Nanobody edits against a Rhodoblastus acyl-CoA-binding protein

The target is the acyl-CoA-binding protein from an unclassified Rhodoblastus: MDEIARHFDEVVARIKALPANGPAQPSNELKLALYGLFRQARDGDVHGDKPGVFDLVGKFKYDAWARNRGMSKDEAMRAYVALAESFARDHGVTL

The starting nanobody, numbered sequentially along the chain: QVQLVESGGGLVQPGGSLRLSCAASGFTLSGHYVNWYRQVPGQGLEWVTSILFKSITLYADSVKGRFTVSRDNPKSTVSLQMNSLKPEDTGVYYCMAYSVSITGGEHWGQGTQVTVSS

This is the structural model for those sequences.
């Protein structure tokens, strides 16, 4: 098993486990950035039909993923970890 | 009028340096995230680096340790310092700025040519 993939999975799990009511919850903006990197890491470059104009959540998610086009899956994993660890340092959280 | 313009490209020898600039007019770059991409004609876009909120920076493996992205919000610019350039860094470099909003979109520059050759 690839060490970067293992570390990525651990960090994803730790972010998801953050207390919902805690002061260290990522902003919606950061959540979308992390989501986009997660999709790039799992699924590669953006594909599939762009969501329709009435699906605003879908549009935000699609756009967040699309911004990472051209990253390799490993690069996206490292980018996710770097972004999440930067957030954690800013909020005094251990991941 | 919303405009994003790259500059600073040129011809440089291997091992040399260039500093690219990405300047915004008609909108506030401080509220935007900026990605740099590069492209050799006939190939897909390659992601190079990103500068996100709070100046978080991300780099492609091929450029880590050689390239540095930075933001100058008073001047509404983002800069890409490229050191230890290799022939493989040759391409058209694009900056793209975006914000996370319903009406937000991608603002693309026209591109600037970087050629690393003897």
């Amino acid at each position: 098993m690839d060490e970067i993939a293992r570390h990525f999975d651990e960090v994803v799990a730790r972010i998801k486990a953050l207390p919902a009511n805690g002061p260290a919850q990522p902003s919606n903006e950061l959540k979308l950035a992390l989501y986009g990197l997660f999709r790039q890491a799992r699924d590669g470059d953006v594909h599939g039909d762009k969501p329709g104009v009435f699906d605003l959540v879908g549009k935000f998610k699609y756009d967040a993923w699309a911004r990472n086009r051209g990253m390799s899956k490993d690069e996206a994993m490292r980018a996710y970890v770097a972004l999440a660890e930067s957030f954690a340092r800013d909020h005094g959280v251990t991941l | 009028q919303v405009q994003l313009v790259e500059s600073g490209g040129g011809l440089v020898q291997p091992g040399g340096s260039l500093r690219l600039s990405c300047a915004a007019s008609g909108f506030t770059l401080s509220g935007h995230y900026v990605n740099w991409y590069r492209q050799v004609p006939g190939q897909g876009l390659e992601w190079v680096t990103s500068i996100l909120f709070k100046s978080i920076t991300l780099y492609a493996d091929s450029v880590k340790g050689r390239f540095t992205v930075s933001r100058d919000n008073p001047k509404s610019t983002v800069s890409l310092q490229m050191n230890s350039l290799k022939p493989e860094d040759t391409g058209v470099y694009y900056c793209m700025a975006y914000s996370v909003s319903i009406t937000g979109g991608e603002h693309w520059g026209q591109g600037t040519q970087v050629t690393v050759s003897s």

All structures and effects here come from computational predictions of the interface, and none is measured.

1. M96E and I102M both change CDR3, where M96 grazes the target's R67 and I102 rests against its F60. Together they probably make a worse binder. The variant has no reliable modelled position, so contacts cannot tell us which edit is responsible. The starting design remains the baseline.

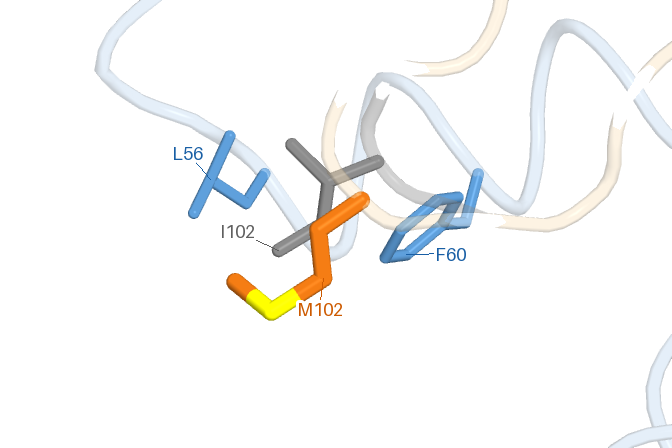
I102M near target L56 and F60, with the old side chain in gray, the new one in orange and target residues in blue. Only one of the repeated predictions is pictured each time, with dashes for its possible hydrogen bonds; the text counts only contacts that most of the models share.

2. L58K replaces a CDR2 leucine that lies against the target's A79. The binder with this edit is predicted to underperform the baseline, so the leucine stays. No dependable complex emerges. A plausible reason is that a small hydrophobic surface like alanine suits leucine better than a charged side chain.

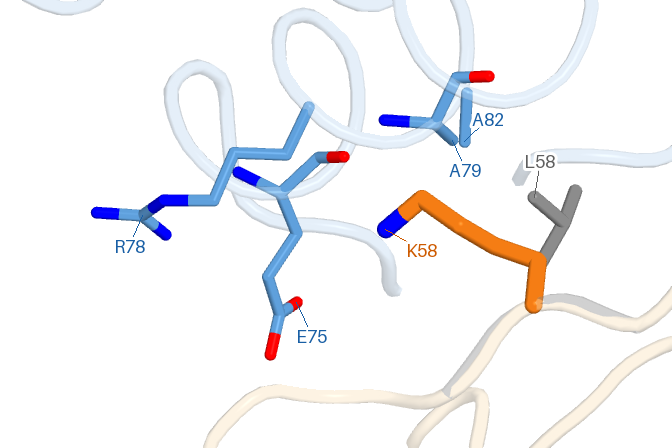
L58K laid onto the earlier design's pose, with target E75, R78, A79 and A82.

3. S101L enlarges a CDR3 serine that only brushes the target's F60. With this edit, binding would probably be greatly improved, and the variant becomes the baseline. L101 sits against target E29, and its neighbours' contacts shift: binder V100 gains target L32, while T103 meets target K59 and F60 as I102 loses its hold on F60. The benefit may come from reseating the loop as well as from the leucine itself.

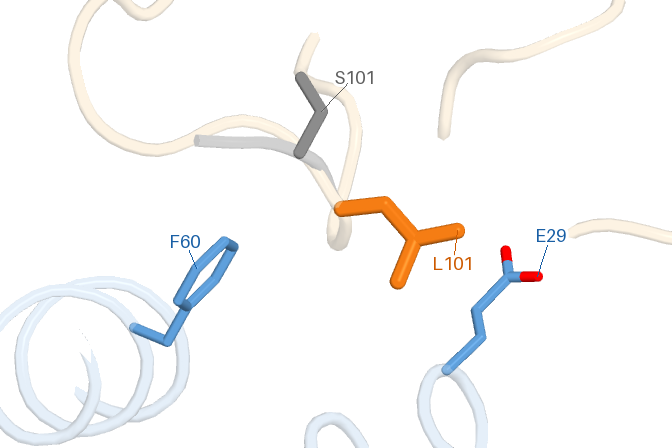
S101L with target E29 and F60.

4. L58Y, Y98Q and E106D come together. Binder L58 touches target A79, while Y98 and E106 both lie against target R67, E106 forming a salt bridge with it. This is probably a much worse binder, and the baseline stands. Its placement is uncertain, and with two patches disturbed at once, no single edit can be blamed.

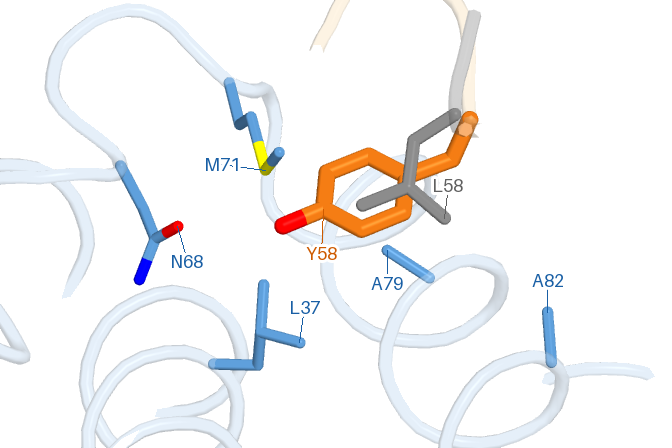
L58Y with target L37, N68, M71, A79 and A82.

5. Y33F removes the hydroxyl from a CDR1 tyrosine that hydrogen-bonds to the target's E29. The edited binder is predicted to roughly match the baseline, which keeps its tyrosine. F33 still leans on E29, suggesting that ring contact is enough here. An exposed hydrogen bond often adds little because water can replace it.

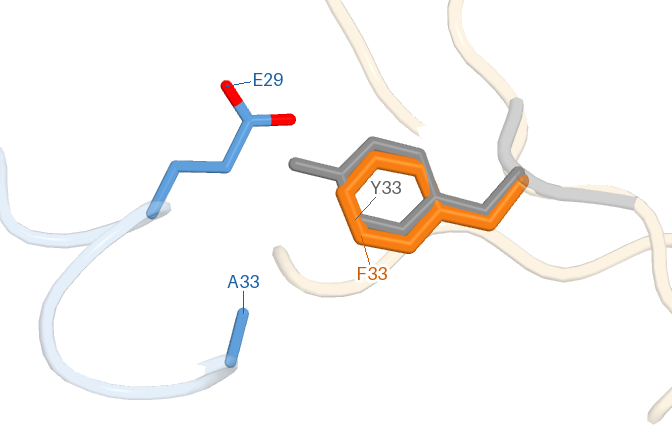
Y33F with target E29 and A33.

6. E106Q neutralizes the CDR3 glutamate that rests on the target's R67 and pairs with its charge. If this edit were made, binding would probably be badly compromised, so it is dropped. Q106 holds no lasting contact with the target. Glutamine is nearly the same size and shape as glutamate, which points to the negative charge as the important feature.

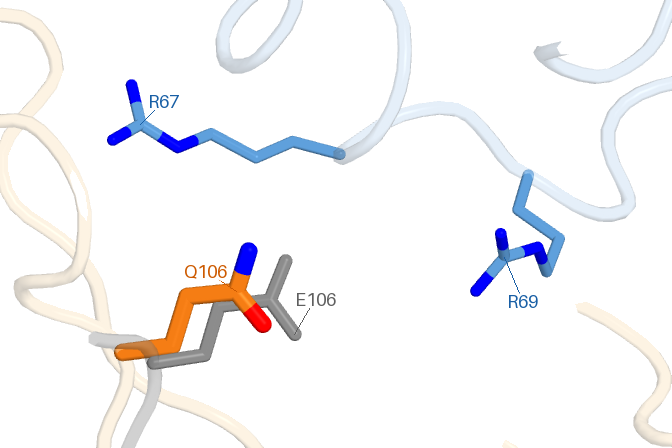
E106Q with target R67 and R69.

7. V100E puts an acid in place of a CDR3 valine that contacts the target's E29 and L32. The likely result is a much worse binder, and V100 is retained. The variant cannot be placed with confidence, but the chemistry suggests a reason: a carboxylate would face like charge at E29 and find no polar partner in L32.

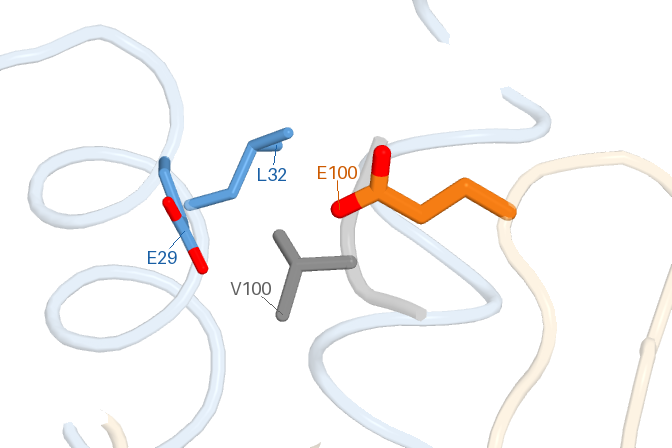
V100E laid onto the earlier design's pose, with target E29 and L32.

8. Y98W and L101I alter the CDR3 residues touching target R67 and E29, respectively. This binder is predicted to fall far short of the baseline and is set aside. W98 spreads across target D63, A66 and R67, I101 keeps E29, and binder Y33 gains R67, but binder V100 loses target L32. The bigger ring or the branched isoleucine may shift the loop. Either way, more contacts need not mean a better fit.

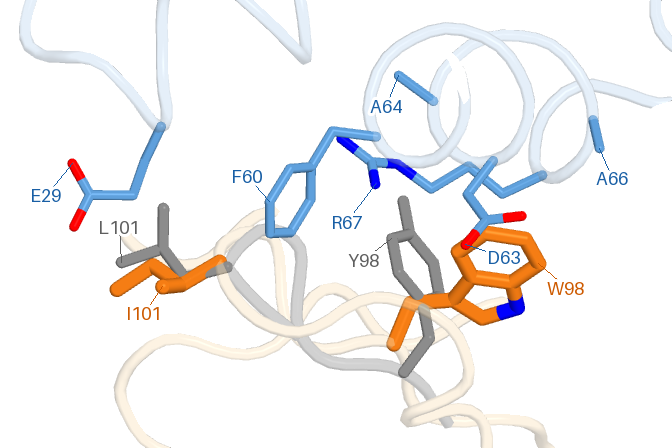
Y98W and L101I with target E29, F60, D63, A64, A66 and R67.

9. N35S, L58T and Y98K change three binder contacts: N35 hydrogen-bonds to the backbone of target R67, Y98 lies against that arginine, and L58 covers target A79. With these edits, binding would probably suffer heavily, so the baseline is unchanged. No trustworthy complex is found. Shorter side chains at 35 and 58 may fail to reach, and lysine beside arginine invites repulsion, but these effects cannot be separated.

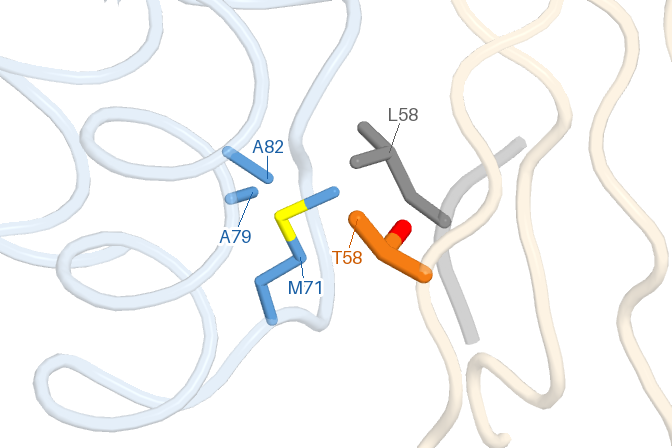
L58T with target M71, A79 and A82.

10. I56V trims a CDR2 residue touching target L83 and S86, and V100Y enlarges the one touching target E29 and L32. The pair probably makes a better binder, and it becomes the baseline. V56 keeps L83, while Y100 retains its partners and adds target A33 and A64. Binder F53 also picks up A33. An aromatic ring filling space beside small alanines is an appealing explanation, though neither edit is tested alone.

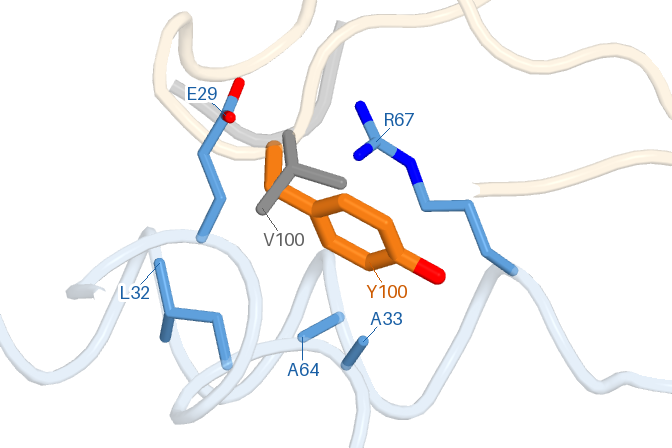
V100Y with target E29, L32, A33, A64 and R67.

11. K54N, Y98H and E106Y replace a CDR2 lysine in marginal contact with target D90, along with the tyrosine and glutamate on target R67. The resulting binder is expected to underperform the baseline by a wide margin and is not kept. Its binding position is unresolved. Losing the acid at 106 fits the result of step 6, although the other edits may contribute.

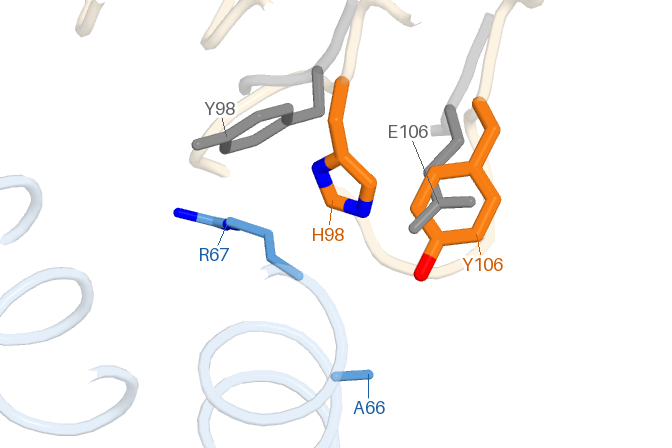
Y98H and E106Y with target A66 and R67.

12. L52S and L101D make two binder leucines polar. L52 skims target L83, and L101 sits against target E29. If both edits were made, binding would probably be severely compromised, so both leucines stay. There is no convincing complex to inspect. As in step 7, an acid next to E29 is a reasonable suspect, but L52S could also matter.

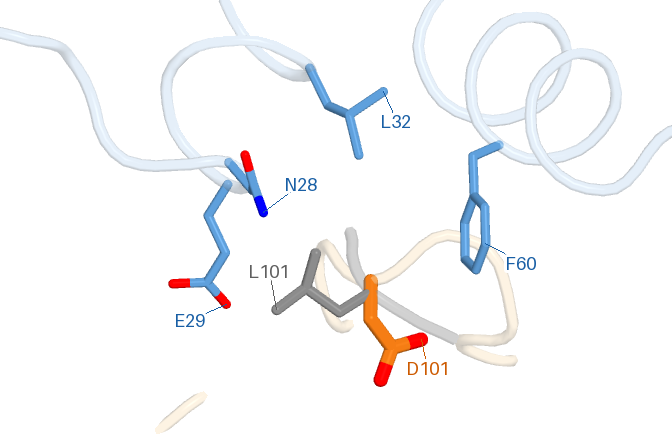
L101D laid onto the earlier design's pose, with target N28, E29, L32 and F60.

13. V56Y and I102V change a binder valine resting on target L83 and an isoleucine only loosely touching target F60 and R67. This is probably a worse binder, and the baseline holds. Y56 keeps L83, reaches target S86 and hydrogen-bonds to target D90. V102 remains peripheral, and the binder's framework D61 loses its packing against target E75. The contacts do not clearly explain the decline.

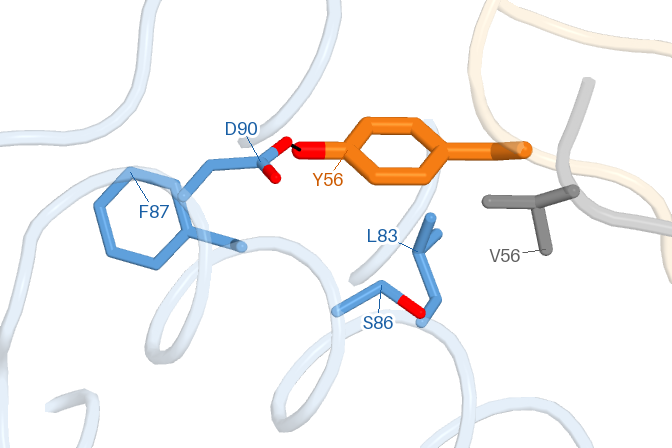
V56Y with target L83, S86, F87 and D90.

14. Y98N and Y100F edit two CDR3 tyrosines, the first on target R67 and the second among target E29, L32, A33 and A64. The binder carrying them is predicted to trail the baseline badly and is discarded. N98 still touches R67, F100 trades A33 for R67, and binder Y33 also meets R67. Meanwhile, the salt bridge from binder E106 moves from R67 to target R69. Reorganization around R67 may be the cost, with either edit as its cause.

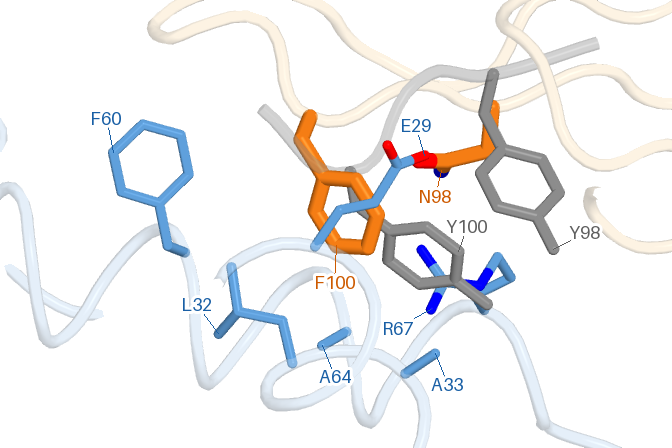
Y100F and Y98N with target E29, L32, A33, F60, A64 and R67.

15. K54N, now alone, replaces the binder lysine that just reaches target D90. With it, binding would probably be greatly weakened, so K54 stays. N54 only grazes target S86. Elsewhere, binder F53 loses target A33 and L83, and binder Y33 loses its hydrogen bond to target E29. The lysine may help position CDR2 through attraction to D90, making it more important than its light contact suggests.

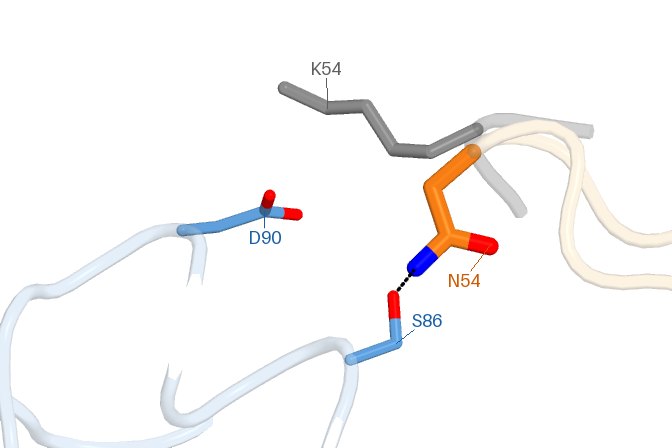
K54N with target S86 and D90.

16. Y33N, Y98Q and G104S arrive together. Binder Y33 touches and hydrogen-bonds to target E29, Y98 lies on target R67, and the backbone of G104 hydrogen-bonds to target D63. They probably give a much worse binder, leaving the baseline in place. The complex is too uncertain to read. Two rings are gone, and serine may restrict a backbone shape that glycine allows, so several causes are possible.

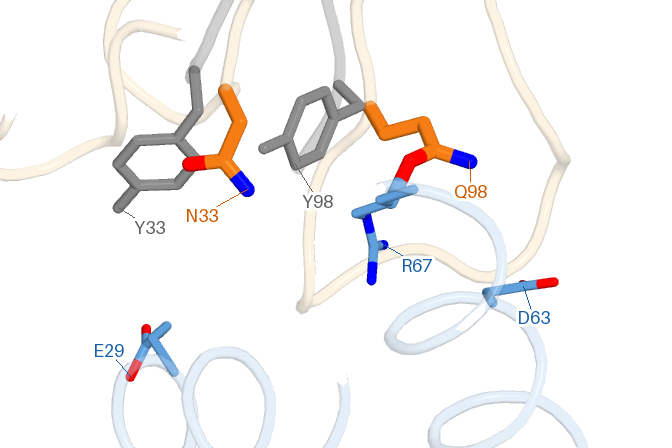
Y98Q and Y33N with target E29, D63 and R67.

17. F53G and E106W remove a CDR2 ring contacting target E29, L30, A33 and L83, and the acid paired with target R67. This binder is predicted to perform far below the baseline and is not carried forward. It finds no well-defined position. Glycine would leave a largely hydrophobic patch uncovered, and tryptophan cannot form a salt bridge, so either loss could account for the drop.

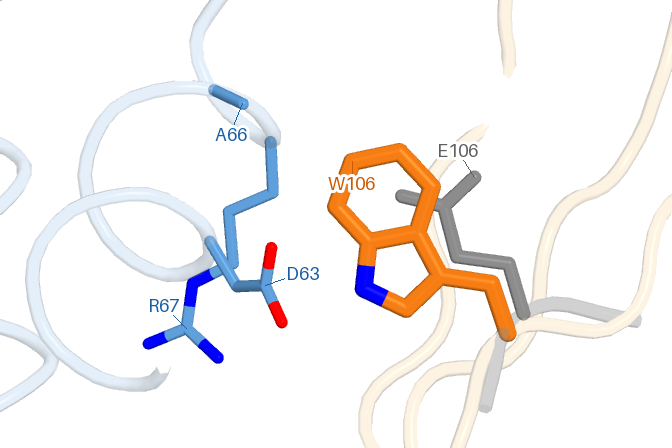
E106W with target D63, A66 and R67.

18. Y33F, S99N and E106D change the binder tyrosine bonded to target E29, a serine lightly touching target E29 and R67, and the glutamate paired with R67. With all three, binding would probably be improved, and they enter the baseline. F33 stays against E29, N99 remains marginal, and D106 keeps the salt bridge with a shorter side chain. The contacts do not explain the gain or single out an edit. They do suggest that aspartate can work at 106, so E106D need not have caused the drop in step 4.

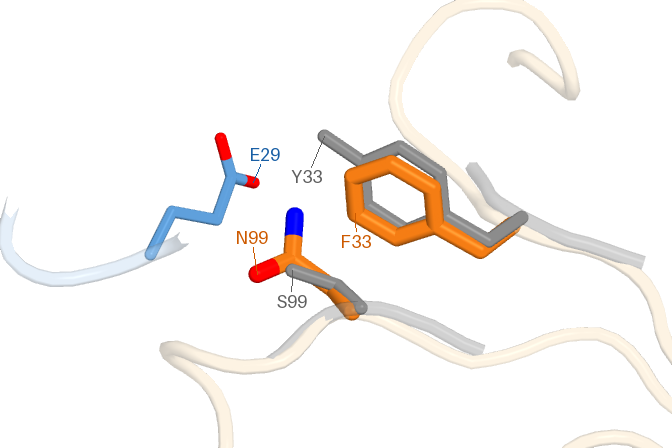
Y33F and S99N with target E29.

The best design overall is the one from step 18. It carries Y33F, I56V, S99N, V100Y, S101L and E106D, and is predicted to bind far better than the starting nanobody, with a confidently modelled interface: QVQLVESGGGLVQPGGSLRLSCAASGFTLSGHFVNWYRQVPGQGLEWVTSILFKSVTLYADSVKGRFTVSRDNPKSTVSLQMNSLKPEDTGVYYCMAYNYLITGGDHWGQGTQVTVSS

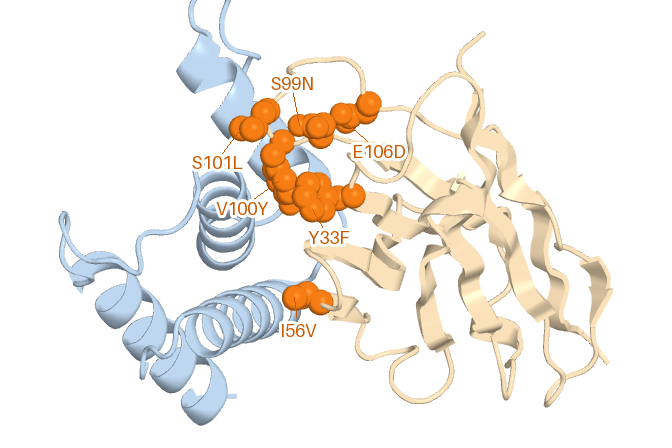
The whole final complex, with the target in pale blue, the binder in pale orange and side chains that differ from the start as orange spheres.

Around the target's R67, the predictions favor an acid at binder position 106 and tyrosine at 98. Every variant replacing that tyrosine fares much worse, although all carry other edits too. Binder M96 also touches R67, while N35 and Y37 hydrogen-bond to its backbone. Nearby, binder T103 contacts target K59 and F60, and the backbone of G104 bonds to target D63.

Around the target's E29, L30, L32 and A33, they favor hydrophobic and aromatic side chains: a ring at binder 33, with its hydroxyl optional, phenylalanine at 53, tyrosine at 100 and leucine at 101. Along target A79 and L83, they favor aliphatic residues at binder 56 and 58, with K54 kept near target D90. The framework contributes too, with binder W47 against target G70, M71 and E75, and binder D61 pairing with target R78, though neither is edited here.

The predictions argue against acids in the CDR3 positions facing target E29, lysine at binder 58, and losing the charge at 54 or 106. They also give no reason to add bulk just to gain contacts, since larger rings at 56 and 98 reach more of the target in variants expected to bind less well.